Interviewer: How does an antibody grip a surface where greasy helical side chains lie among charged groups and exposed loop backbone? That is the problem posed by this bacterial DUF302 domain-containing protein.

The target sequence is MKYGFSKITDYSFEEAIQKVTDELKKEGFGVLTTIDVKETLKNKLNVDFKKYTILGACNPSLAHQALQAEEELGLLLPCNVIVYEKEGKSVVSVFDPMILAYIIDNPNMKAVAEEVKIKLERVLEAV

The starting antibody Fv is VH: QVQLQQSGAELMKPGASVKISCKATGYNIDDYPLEWVKQRPGHGLEWIGEIILRYGIIHYNEKFKGKATFTADKSSNTAYMQLSSLTSEDSAVYYCARQGDKGEFFIFYWGQGTSVTVSS VL: DIKMTQSPSSMYASLGERVTITCKASQDILNHLNWFQQKPGKSPKTLIYRASTLRDGVPSRFSGSGSGQDYSLTISSLEYEDMGIYYCLQDVLPPFTFGSGTKLEIK

Designer: It has to cover the nonpolar patches while giving buried polar groups partners. All structures and binding changes here are computed predictions, not laboratory measurements. H: and L: mark the binder's heavy and light chains, and target residues have no prefix. Numbering runs sequentially along each chain.

Interviewer: Does the H:F105Y variant outperform the starting design?

Designer: No, it is predicted to underperform by far. In CDR-H3, H:F105 nestles against M98, E114, K117 and I118, but with tyrosine the antibody cannot be placed reliably. The added hydroxyl may lack room or a partner there.

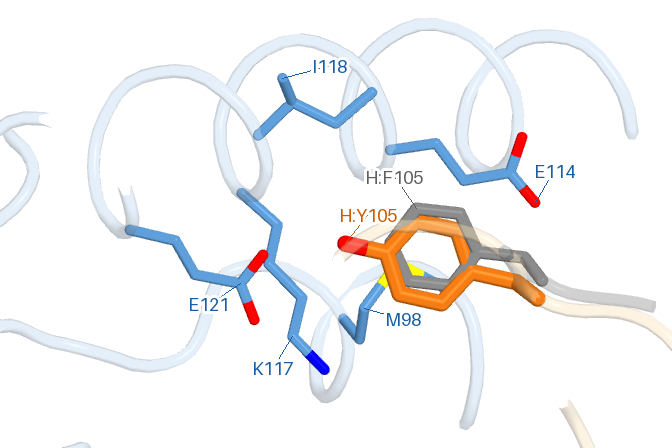
H:F105Y beside M98, E114, K117 and I118, with the old side chain gray, the new one orange and target residues blue. Each close-up shows one of several predicted models, with close polar atoms joined by dashes; the discussion ignores those that don't recur across predictions.

Interviewer: Does H:Y55M strengthen binding?

Designer: No, predicted binding gets much weaker. H:Y55, in CDR-H2, lies against Y3, D96, I99 and Y102 and hydrogen-bonds to D96. Methionine has neither ring nor hydroxyl, which may contribute to the lack of a convincing bound structure.

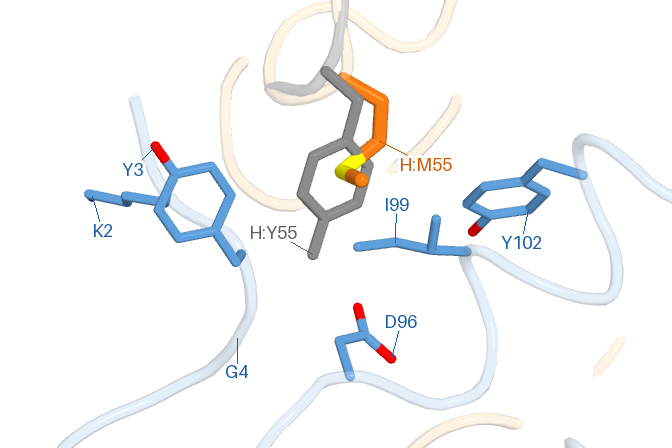
H:Y55M overlaid on the earlier design's pose, near Y3, D96, I99 and Y102.

Interviewer: Has binding improved with H:I57A/L:L30Q/L:V92I?

Designer: No, it is predicted to decline sharply. Originally H:I57 touches Y102, L:L30 covers P107 and N108, and L:V92 meets P107. The variant has no dependable pose. Disturbed nonpolar packing is plausible, but no single mutation can be blamed.

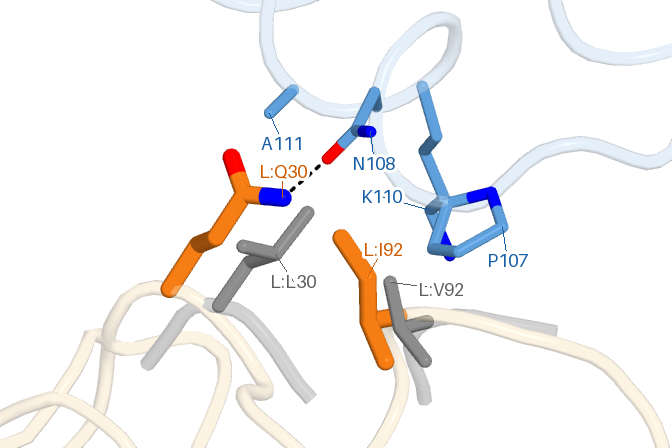
L:L30Q and L:V92I near P107, N108, K110 and A111.

Interviewer: Does H:R54G/H:Y55M/L:L30D cost us anything?

Designer: Yes, much of the predicted binding is lost, and the docking becomes uncertain. H:R54 hydrogen-bonds to the G4 backbone and rests against K2, despite their like charges. Glycine removes that side chain, while L:D30 puts a charge where leucine meets P107. H:Y55M is already very damaging alone, so the other mutations' effects remain unknown.

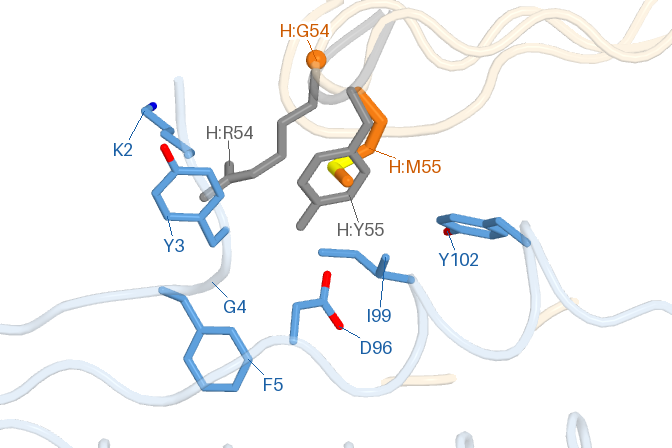
H:Y55M and H:R54G overlaid on the earlier design's pose, near K2, G4, D96 and Y102.

Interviewer: Does H:N28T/L:R50K/L:P94R retain, exceed or fall short of the starting design's binding?

Designer: It exceeds it in the prediction and becomes the parent for what follows. In CDR-L3, L:P94 has no lasting contact, whereas L:R94 forms a salt bridge with D105 and a hydrogen bond to the A101 backbone. Position H:28 stays out of contact, L:K50 drops the arginine's salt bridge to E114, and L:L93 leaves N106. The new arginine looks the likeliest contributor, though this variant does not isolate it.

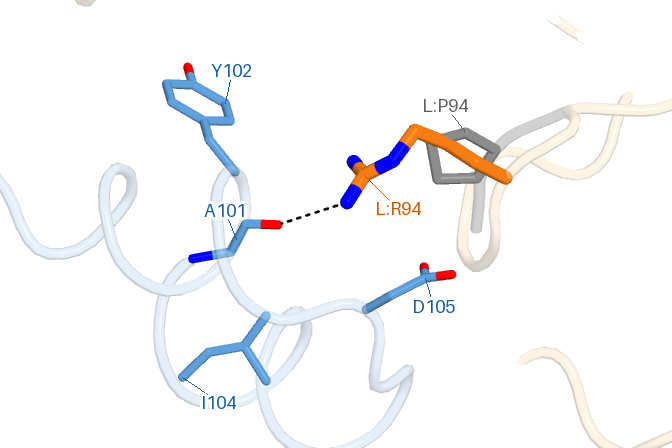
L:P94R near A101, Y102, I104 and D105.

Interviewer: Does L:R94K damage the interface?

Designer: Yes, binding is expected to suffer. Lysine keeps the D105 salt bridge and adds packing and a backbone hydrogen bond with that residue, but loses the bond to A101. Arginine's broad, branched tip seems better able to serve both partners.

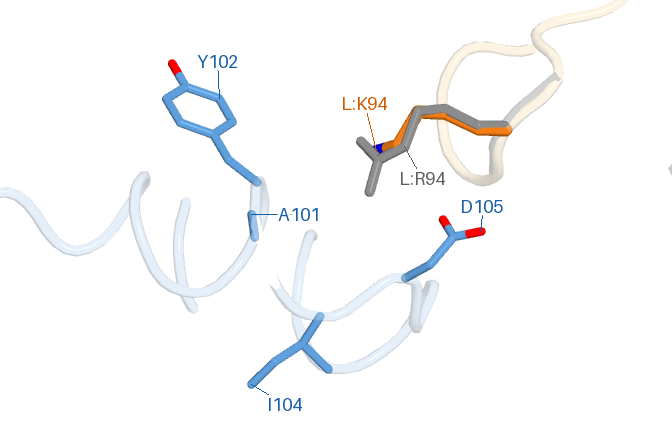
L:R94K near A101 and D105.

Interviewer: Does the L:R94P variant outperform the parent?

Designer: No, it is predicted to underperform badly, with no reliable bound arrangement. Proline can offer neither the salt bridge to D105 nor the hydrogen bond to A101. This lone reversion shows that the parent depends on L:R94, which stays.

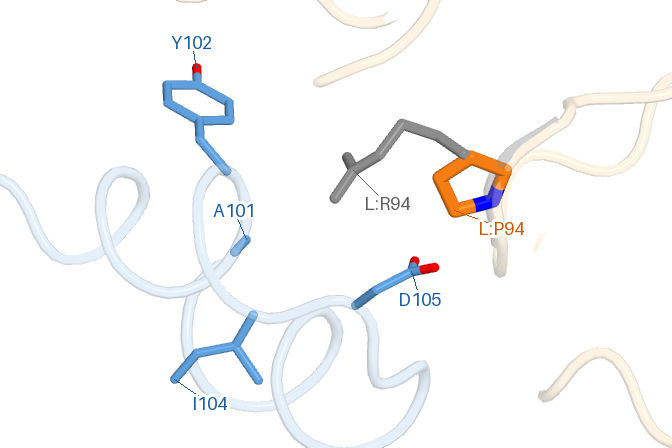
L:R94P overlaid on the earlier design's pose, near A101 and D105.

Interviewer: Does H:I52Y strengthen binding?

Designer: No, modelled binding gets far weaker. H:I52 presses against Y102 from CDR-H2, and with tyrosine no trustworthy complex emerges. The larger ring probably crowds a spot that fits isoleucine's compact shape.

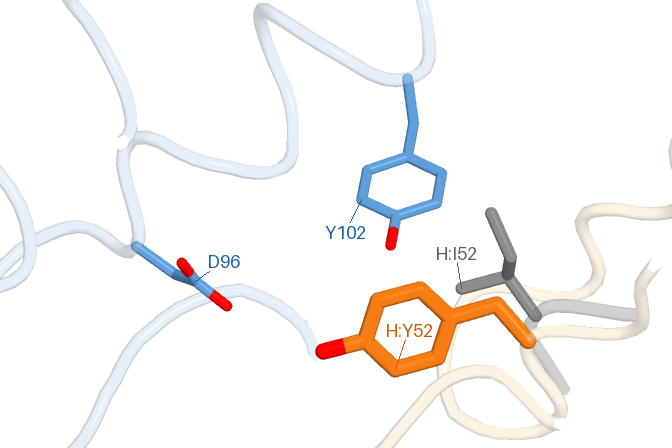
H:I52Y near D96 and Y102.

Interviewer: Compared with the parent, has binding improved with H:F108I?

Designer: Yes, predicted binding improves, and the mutation is carried forward. Neither side chain at this CDR-H3 position keeps contact with the target, although H:K102 now packs against its salt-bridge partner E125. The loop may settle differently, but the contacts do not establish a cause.

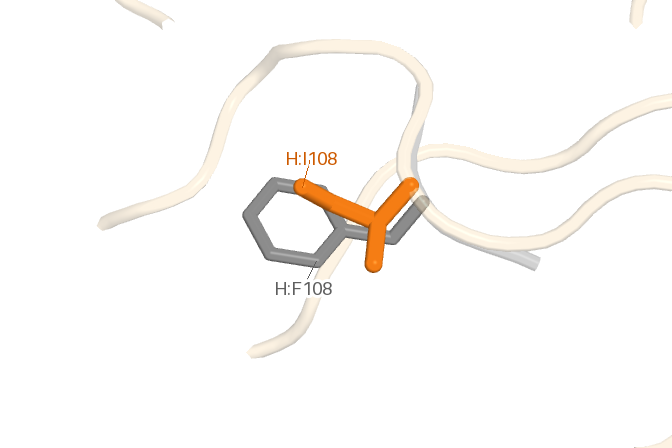
H:F108I, with no target residue close enough to draw.

Interviewer: Does H:Y55A cost us anything?

Designer: Yes, predicted binding drops. In this parent the tyrosine bonds to D96 and lies against K2, I99 and Y102, while alanine only grazes the latter two. H:R54 gains a salt bridge to D96 and H:I57 reaches Y102, but H:H59 loses its packing with Y102 and H:K102 its packing with E125. That rearrangement apparently cannot replace the ring and hydroxyl.

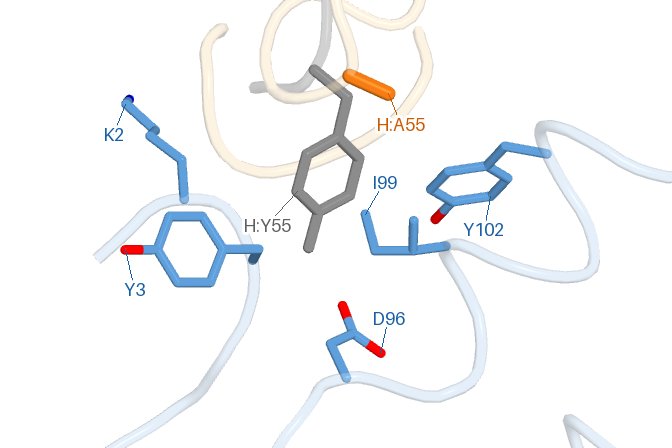
H:Y55A near K2, D96, I99 and Y102.

Interviewer: Does H:F106G retain, exceed or fall short of the parent's binding?

Designer: It is computed to exceed it, making this the new parent. Neither residue has a steady hold on the target, and H:K102 loses its packing against E125, so the contacts do not explain the gain. Glycine might let CDR-H3 relax beside H:F105.

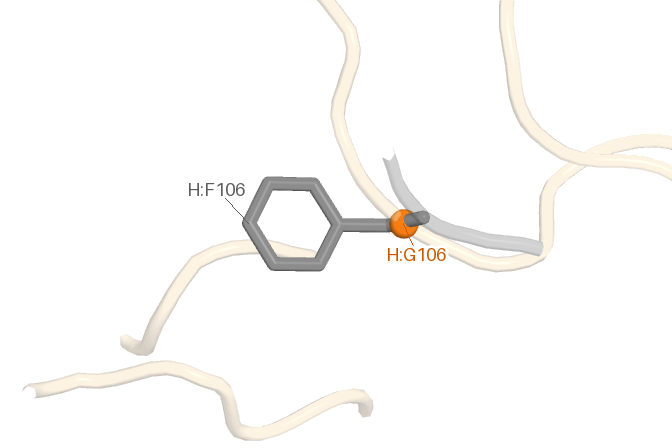
H:F106G, with no target residue close enough to draw.

Interviewer: Does H:H59L damage the interface?

Designer: Yes, binding is expected to suffer greatly. H:H59 both leans on Y102 and hydrogen-bonds to its backbone. Leucine's side chain cannot make that bond and only brushes Y102. H:I57 gains contact there, but L:R94 loses its bond to A101, suggesting that these neighbouring backbone bonds support each other.

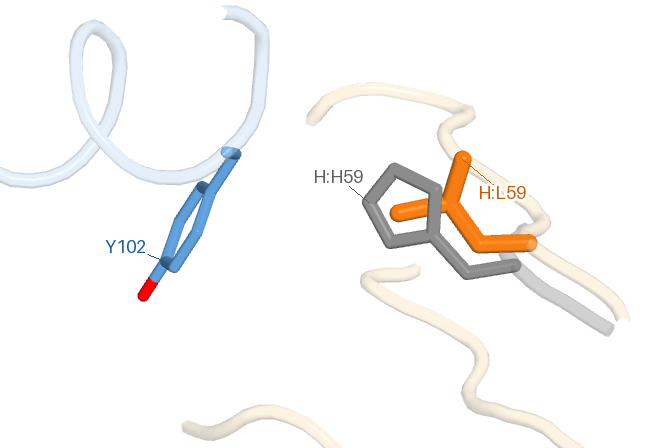
H:H59L beside Y102.

Interviewer: Is it fair to say that L:K50R outperforms the parent?

Designer: No, predicted performance is on par, so lysine stays. By now L:K50, in CDR-L2, forms a salt bridge with E114, and arginine does likewise. Arginine also approaches the like-charged K110, while L:H32 gains packing against K110. Either positive side chain seems adequate.

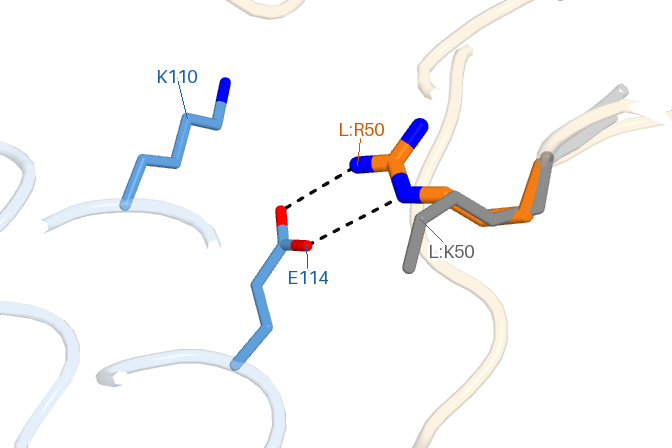
L:K50R near K110 and E114.

Interviewer: Does H:I52L/L:L93I/L:R94K strengthen binding?

Designer: No, predicted binding gets much weaker, conservative as these mutations look. H:L52 still meets Y102, L:I93 keeps P107 but loses D105, and L:K94 keeps the D105 salt bridge but loses A101. Elsewhere, H:Y55 loses its bond to D96 and H:H59 lets go of Y102. New contacts from H:R54 to the K2 backbone, H:I57 to Y102 and L:V92 to K110 apparently do not compensate. L:R94K hurts alone in an earlier parent, but each mutation's share here is unresolved.

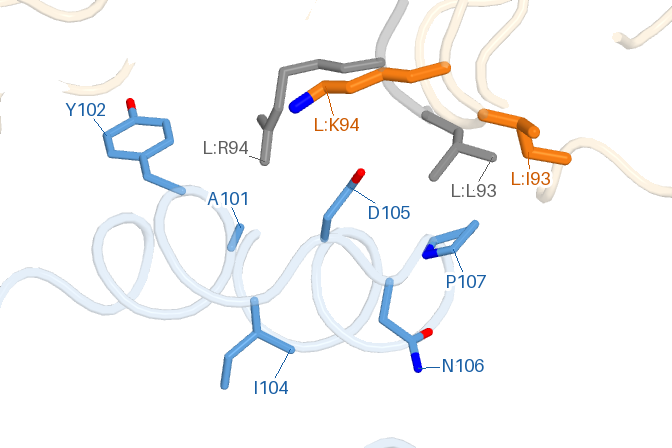
L:R94K and L:L93I near A101, D105 and P107.

Interviewer: Has binding improved with H:R54M/H:Y55W/H:H59L?

Designer: No, it declines steeply in the prediction, leaving no credible pose. These mutations replace the side chains that hydrogen-bond to the G4 backbone, D96 and the Y102 backbone. Greasier groups probably cannot stand in for them, though H:H59L alone could account for a large loss.

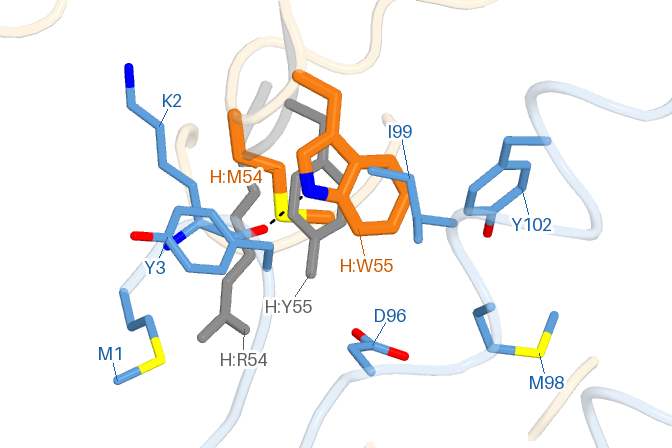
H:Y55W and H:R54M near K2, D96, I99 and Y102.

Interviewer: Which design comes out best overall?

Designer: The one carrying H:N28T/H:F106G/H:F108I/L:R50K/L:P94R. It is predicted to bind far better than the start, with a confidently modelled interface.

Its sequence is VH: QVQLQQSGAELMKPGASVKISCKATGYTIDDYPLEWVKQRPGHGLEWIGEIILRYGIIHYNEKFKGKATFTADKSSNTAYMQLSSLTSEDSAVYYCARQGDKGEFGIIYWGQGTSVTVSS VL: DIKMTQSPSSMYASLGERVTITCKASQDILNHLNWFQQKPGKSPKTLIYKASTLRDGVPSRFSGSGSGQDYSLTISSLEYEDMGIYYCLQDVLRPFTFGSGTKLEIK

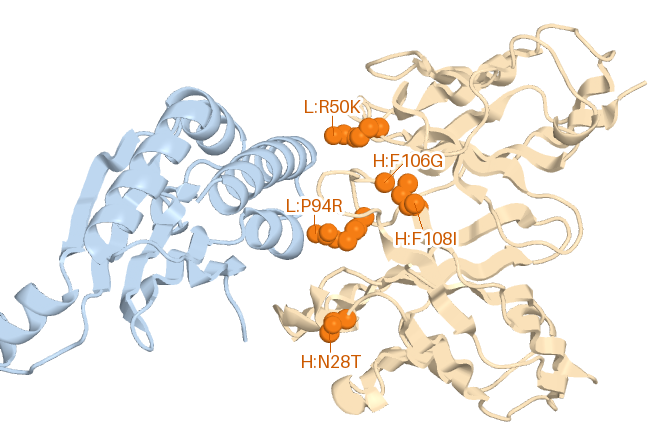
The final complex, with the target pale blue, the binder pale orange and side chains that differ from the start as orange spheres.

Interviewer: What does this target want from a binder?

Designer: The predictions favor surrounding Y102 with compact H:I52, aromatic H:Y55 bonded to D96, and H:H59 bonded to the backbone. Next door, they favor arginine at L:94, linking A101 and D105. The patch around M98 and I118 prefers phenylalanine to tyrosine at H:105.

Around that core, L:L30, L:V92 and L:L93 cover P107, H:K102 pairs with E125, and E114 meets L:H32 and either lysine or arginine at L:50. Away from direct contact, the predictions favor glycine at H:106 and isoleucine at H:108 over phenylalanine. They disfavor a bulky ring at H:52, nonpolar replacements for H:Y55 or H:H59, and lysine or proline at L:94.